The starting design is an antibody Fv, a heavy and a light variable domain, posed against the ribonuclease P protein component of a Marinimicrobia bacterium. That protein partners the RNA enzyme that trims precursor tRNAs. Residues are numbered sequentially along each chain shown.

Target: MKASKSLYFRDLSFKYSKSSRPEMGLIVSKKYGNAVQRNLFKRRCRSIFKSIIVDRAIGCALVVRPKKRGVTYISIKESFNSIYDKLSN

Starting design, heavy then light: VH: QVQLVQSGAEVRKPGASVTVSCKTSGYTSTDSHIVWVRQAPGQGLEWMGVIQKGGDFSYFAQKFKGRVTLTRDTSTSTVFMELSSLRSDDTAIYYCARGEELTVGDVDTDALVFWGQGTLVTVSS VL: DIVMTQSPLSLPVTPGEAASISCRSSQSLVDGLGGNHLDWYLQKPGQSPQLLIYLASNRFTGVPHRFSGSGSGTEFTLKISRVEAEDVGVYYCMQNLFPATFGQGTKVEIK

In the starting model, the antibody sits across target helices and a nearby loop. The second heavy loop (CDR-H2) lies over target Phe9, Arg10, Glu78 and Asn81. The third (CDR-H3) reaches target Arg43, Tyr73 and Ile74, and the light chain covers Ser47, Ser51, Arg56 and Lys77. The surface mixes many basic residues with a few acidic ones, so charge matters from place to place. None of what follows has been tested at the bench; structures and outcomes alike are computed.

The first variant is heavy Y59D + D106Y. Tyr59, in CDR-H2, hydrogen-bonds to target Glu78 and Asn81 and packs on both and on Asp85. Asp106, in CDR-H3, forms a salt bridge with target Arg43, packs on Leu40, and its backbone hydrogen-bonds to Arg44. When Y59D + D106Y is applied, contact with the target should weaken greatly. The model finds no reliable placement for this variant, so its new contacts are unknown. A likely reason is charge: one edit puts an acid beside target acids, and the other removes an acid from a target arginine. The starting design remains the best design so far.

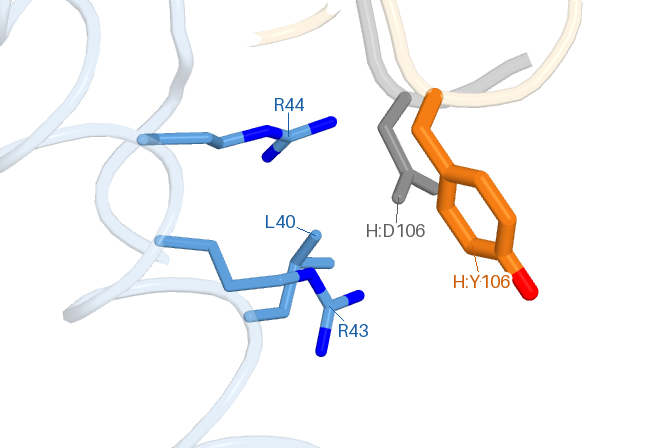
Heavy D106Y laid onto the starting pose, old side chain gray, new one orange, and target Leu40, Arg43 and Arg44 blue. Here and below, any dashes link polar atoms that lie close in one sampled model; some don't hold up in repeat predictions, and the text doesn't count them.

Next comes heavy G54N + F57Y, both in CDR-H2. Gly54 only grazes target Arg10, while Phe57 packs on target Phe9. From what the model says, G54N + F57Y likely enhances binding. The backbone of Asn54 now hydrogen-bonds to Arg10. Tyr57 keeps Phe9 and adds packing on Glu78 and Ser82, and its side chain hydrogen-bonds to the backbone of Glu78. Tyrosine probably helps by keeping the aromatic ring while adding a polar group, though the two edits are not separated. Both are carried forward.

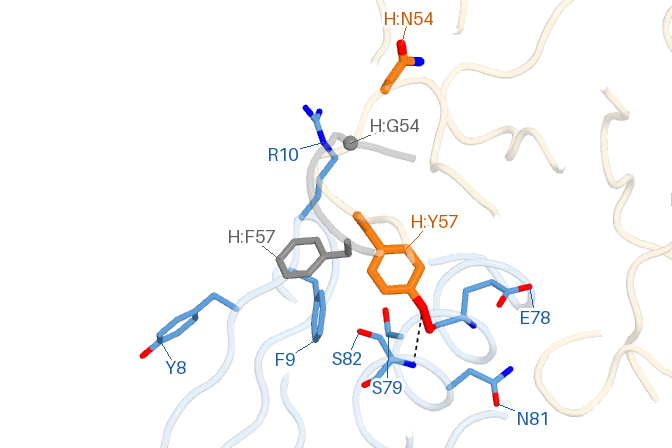
Heavy G54N and F57Y beside target Tyr8, Phe9, Arg10, Glu78, Ser79, Asn81 and Ser82.

The third variant pairs heavy Y57W with light G32S. Tyr57 makes the contacts just described; light Gly32, in CDR-L1, hydrogen-bonds through its backbone to target Ser47. Y57W + G32S is predicted to render the binder less potent at binding the target. The antibody settles elsewhere: Trp57 hydrogen-bonds to target Glu23 and packs on Met24, Gly25 and Val63, while light Ser32 meets Ser6, Leu7 and Tyr8. Tryptophan is bulkier and lacks tyrosine's hydroxyl, which may be why the original placement is lost. Neither edit is kept.

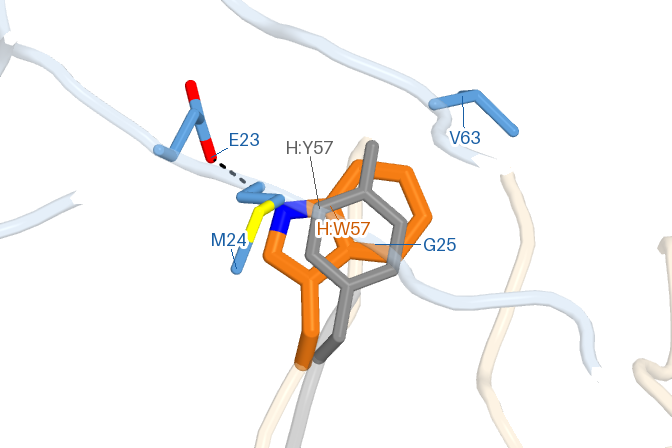
Heavy Y57W, with the old binder laid onto the new pose, and target Glu23, Met24, Gly25 and Val63.

Light V30L + L33D changes two CDR-L1 residues. Val30 lies just within reach of target Ser51 and Asp55, while Leu33 packs on Arg43 and Ser47. When V30L + L33D is applied, contact with the target should weaken greatly. No dependable pose emerges. Aspartate gives up leucine's nonpolar packing, yet it might have been expected to suit nearby Arg43, so the contacts do not settle the cause. The best design so far is unchanged.

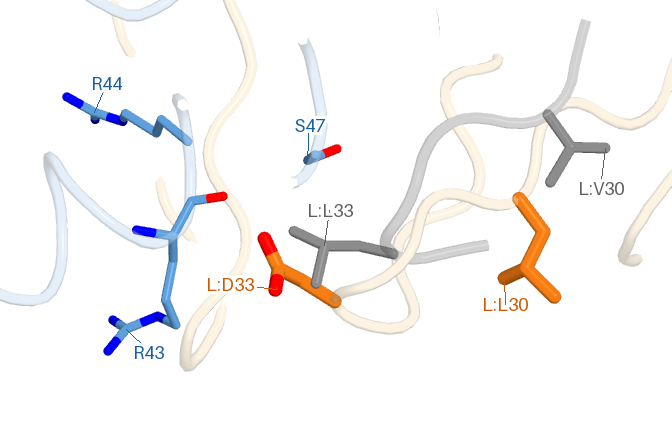
Light V30L and L33D near target Arg43, Arg44 and Ser47.

Heavy G55S + light F98W follows. Gly55, in CDR-H2, brushes target Arg10; light Phe98, in CDR-L3, packs on Ile52 and Arg56. From what the model says, G55S + F98W likely diminishes binding, and by a large margin. The pose shifts. Trp98 now packs on target Lys77, Glu78 and Asn81, and its backbone hydrogen-bonds to Arg56, but Ser55 holds no lasting contact and heavy Asp106 no longer packs on Arg43. The larger tryptophan may not fit where phenylalanine does. Both edits are dropped.

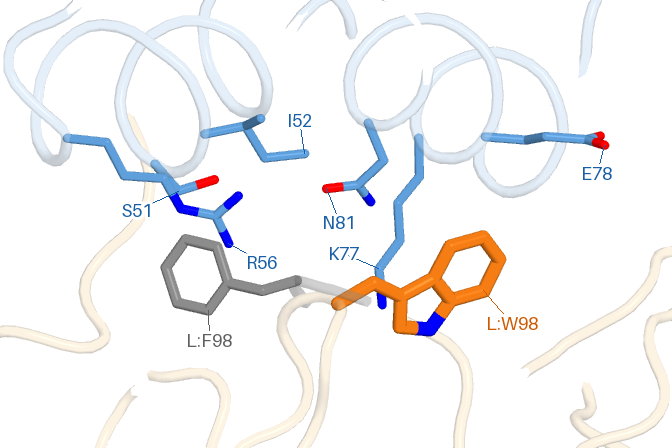
Light F98W near target Ser51, Ile52, Arg56, Lys77, Glu78 and Asn81.

The next variant is heavy D110Q + light H37F. Asp110, in CDR-H3, packs on target Ile74 and forms a salt bridge with Lys77. Light His37, in CDR-L1, has only a marginal contact with Tyr73. D110Q + H37F is predicted to render the binder far less potent at binding the target. The model offers no trustworthy pose to inspect. Neutral glutamine cannot replace the salt bridge to Lys77, which is one plausible cause. The best design so far stands.

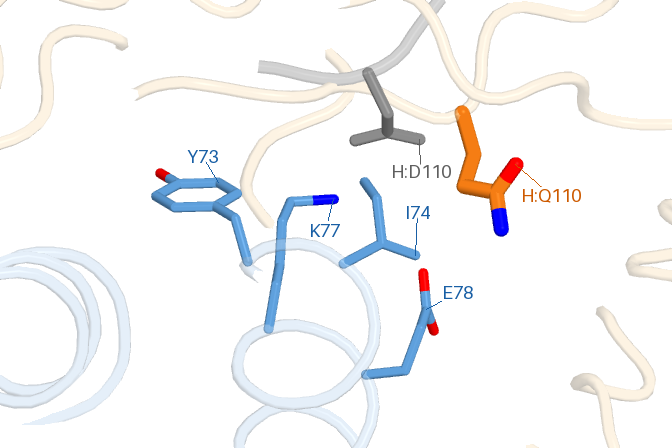
Heavy D110Q near target Tyr73, Ile74, Lys77 and Glu78.

Heavy G99K + light L97Y touches CDR-H3 and CDR-L3. Gly99 skims target Ile74, and light Leu97 packs on Ser51. When G99K + L97Y is applied, contact with the target should strengthen. Lys99 packs on Ile74 and forms a salt bridge with Glu78, despite lying close to Lys77. Tyr97 hydrogen-bonds to target Lys50 and Asp55 and still packs on Ser51. Both larger side chains probably help by adding polar contacts to packing, but their shares cannot be separated. Both join the best design so far.

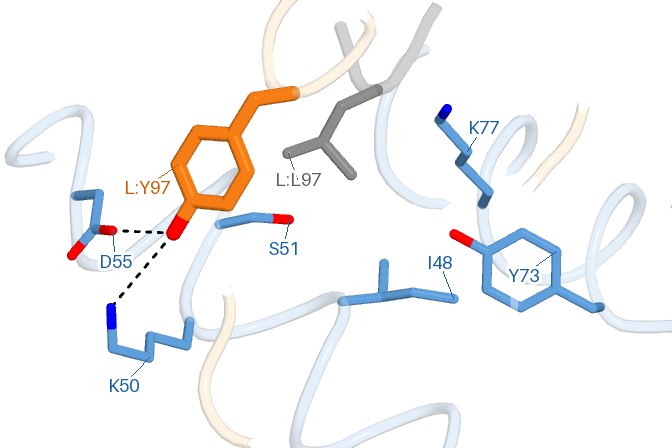
Light L97Y near target Ile48, Lys50, Ser51, Asp55, Tyr73 and Lys77.

Heavy N54G + light D31N restores the original glycine at heavy position 54. Asn54 packs on target Arg10, and light Asp31, in CDR-L1, is merely close to Ser47. From what the model says, N54G + D31N likely diminishes binding. Gly54 now only skims Arg10, and light Asn31 sits near Ser51. Farther off, heavy Asp106 loses its salt bridge with Arg43, and light Tyr97 its hydrogen bond to Asp55. Glycine has no side chain to pack on Arg10, though that alone may not explain the wider losses. Neither edit is retained.

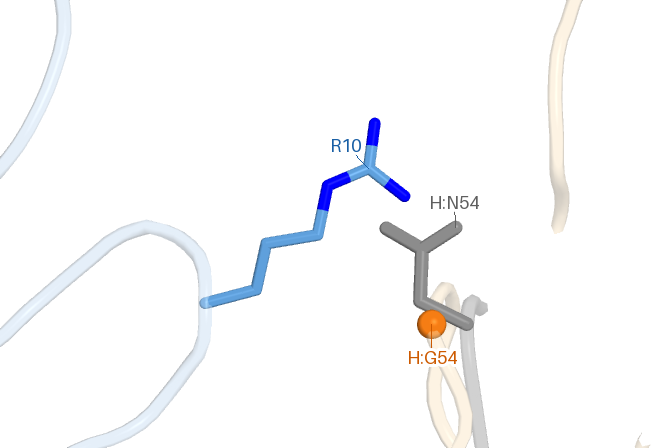
Heavy N54G near target Arg10.

Now heavy Y57I + light D31E. In the current pose Tyr57 packs on target Ser82, Asp85 and Lys86 and hydrogen-bonds to Asp85; light Asp31 is again only close to Ser47. Y57I + D31E is predicted to render the binder far less potent at binding the target. Ile57 packs on Phe9 alone. Light Glu31 gains a hydrogen bond to Ser47 and packing on Ser51, while light Tyr97 loses its contacts with Asp55. Isoleucine has neither tyrosine's ring nor its hydroxyl, a likely part of the cost. The best design so far keeps Tyr57.

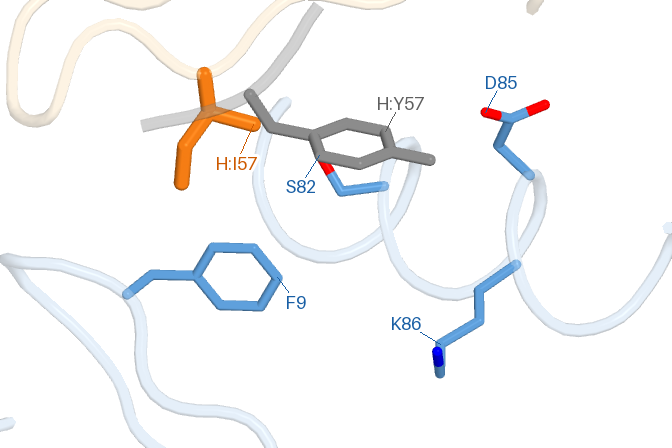
Heavy Y57I near target Phe9, Ser82, Asp85 and Lys86.

Heavy E101M + D106W alters two acids of CDR-H3. Glu101 hydrogen-bonds to target Thr72 and to the backbones of Tyr73 and Ile74, and packs on the latter two. Asp106 packs on Arg43 and forms a salt bridge with it. When E101M + D106W is applied, contact with the target should weaken greatly. The variant has no pose firm enough to read. Neither uncharged replacement can reproduce the polar contacts of the acid it replaces, which may account for the loss. Neither goes forward.

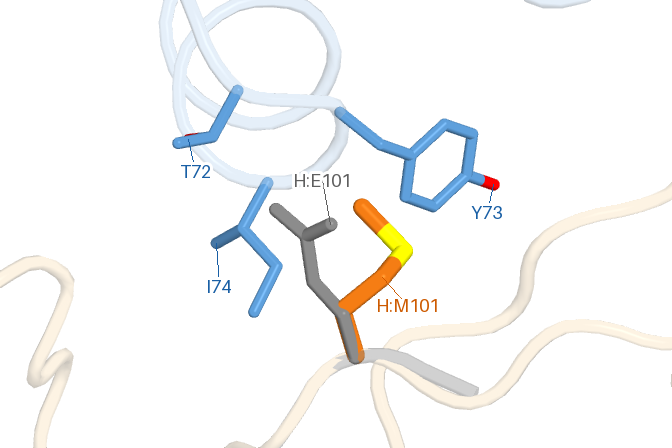
Heavy E101M laid onto the earlier pose, with target Thr72, Tyr73 and Ile74.

Heavy Y59E + light N96R returns to Tyr59, which still hydrogen-bonds to target Glu78 and Asn81 and packs on both and on Asp85. Light Asn96, in CDR-L3, hydrogen-bonds to Lys77 through both side chain and backbone. From what the model says, Y59E + N96R likely diminishes binding severely. Again the placement is too uncertain to describe. Each edit brings a charge toward target residues of the same sign, so repulsion is a reasonable explanation. The best design so far is unaltered.

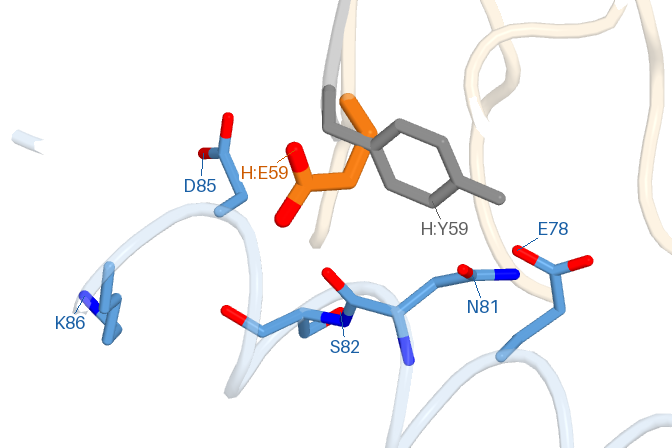
Heavy Y59E laid onto the earlier pose, with target Glu78, Asn81, Ser82, Asp85 and Lys86.

In heavy D56S + D106S, two acids become serine. Asp56, in CDR-H2, packs on target Phe9, and its side chain hydrogen-bonds to the backbone of Arg10; Asp106 holds its salt bridge with Arg43. D56S + D106S is predicted to render the binder far less potent at binding the target. Ser56 keeps no stable contact, and Ser106 is only near Arg43. Serine carries no charge to pair with that arginine, a probable contributor. Both aspartates stay.

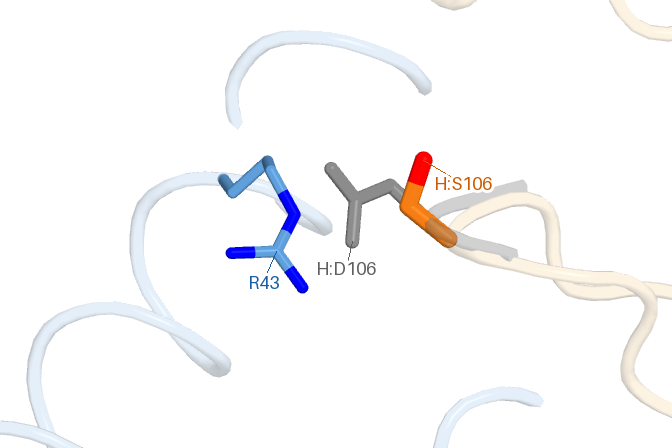
Heavy D106S near target Arg43.

Heavy K53F + light P99R comes next. Lys53, in CDR-H2, has no lasting target contact, and light Pro99, in CDR-L3, lightly meets Arg56. When K53F + P99R is applied, contact with the target should strengthen. Phe53 still touches nothing consistently. Arg99 forms a salt bridge with target Asp85, packs on Tyr84, and its side chain hydrogen-bonds to the backbone of Asn81. The new charge pairing makes Arg99 the likelier source of the gain, though the pair was not split. Both edits are carried forward.

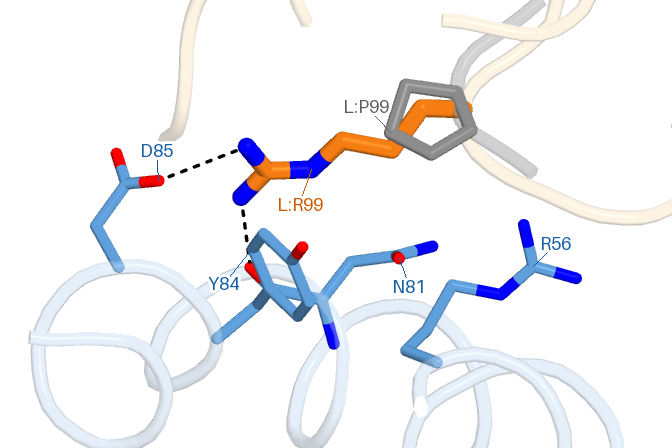
Light P99R near target Arg56, Asn81, Tyr84 and Asp85.

Heavy N54M + D56Q revisits CDR-H2. The backbone of Asn54 hydrogen-bonds to target Arg10, while Asp56 packs on Phe9 and its side chain hydrogen-bonds to the backbone of Arg10. From what the model says, N54M + D56Q likely has no effect on binding. Met54 merely nears Arg10, and Gln56 has no persistent contact. The contacts lost do not explain why the prediction holds level. The best design so far is retained.

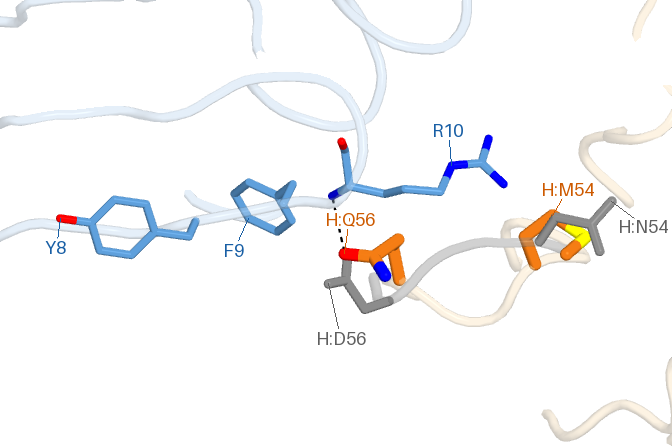
Heavy N54M and D56Q near target Tyr8, Phe9 and Arg10.

Heavy H33S + Q52E covers CDR-H1 and CDR-H2. His33 packs on target Ile74 and Glu78, and Gln52 hydrogen-bonds to Asp11. H33S + Q52E is predicted to render the binder neither more nor less potent at binding the target. Ser33 barely reaches its old partners, and Glu52 packs on Glu78 despite the like charge. Tyr57 gains a hydrogen bond to Asp85 but loses Phe9. Such gains and losses may offset each other. Neither edit is adopted.

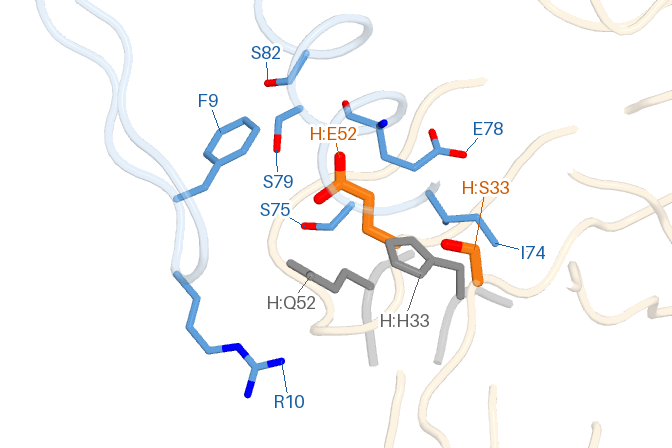
Heavy H33S and Q52E near target Phe9, Arg10, Ile74, Ser75, Glu78, Ser79 and Ser82.

The overall best is therefore the design carrying heavy K53F, G54N, F57Y and G99K with light L97Y and P99R. It is predicted to bind much more strongly than the starting design.

Final design, heavy then light: VH: QVQLVQSGAEVRKPGASVTVSCKTSGYTSTDSHIVWVRQAPGQGLEWMGVIQFNGDYSYFAQKFKGRVTLTRDTSTSTVFMELSSLRSDDTAIYYCARKEELTVGDVDTDALVFWGQGTLVTVSS VL: DIVMTQSPLSLPVTPGEAASISCRSSQSLVDGLGGNHLDWYLQKPGQSPQLLIYLASNRFTGVPHRFSGSGSGTEFTLKISRVEAEDVGVYYCMQNYFRATFGQGTKVEIK

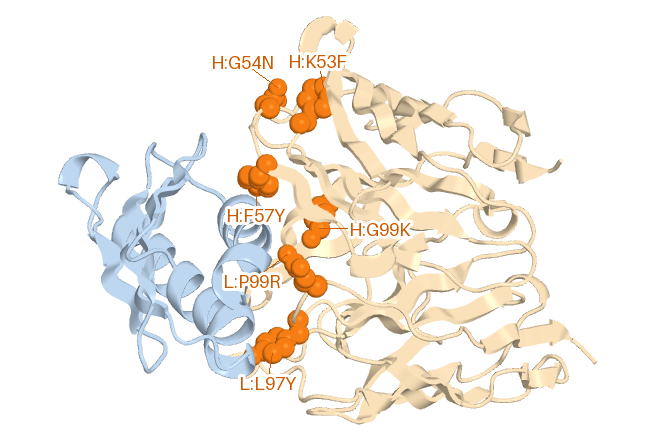
The whole final complex, target pale blue and binder pale orange, with side chains that differ from the start as orange spheres.

What the predictions favor is a binder that matches this target's patchwork of charge. Heavy position 106 wants an acid facing target Arg43: tyrosine, tryptophan and serine all fare far worse, though always alongside another edit. Acids at heavy 101 and 110 also look worth keeping, near the Tyr73–Ile74 backbone and Lys77 respectively. Heavy 59 favors tyrosine beside Glu78 and Asn81, and both acids tried there coincide with large losses. Heavy 57 favors tyrosine too, over phenylalanine, tryptophan or isoleucine, for its mix of ring and hydroxyl.

On the light chain, position 97 appears to suit tyrosine, which can reach Lys50 and Asp55, and position 99 an arginine facing Asp85. Phenylalanine at 98, leucine at 33 and asparagine at 96 are safer left alone, on evidence from one paired variant each. Heavy Lys99 may help through Glu78. Heavy 33, 52, 54 and 56 seem more forgiving, since paired changes there can leave the prediction level, although returning 54 to glycine accompanies a loss. Above all, avoid placing acids near Glu78 and Asp85 without compensating contacts, adding positive charge at light 96 beside Lys77, or stripping away the acids that meet the target's basic residues.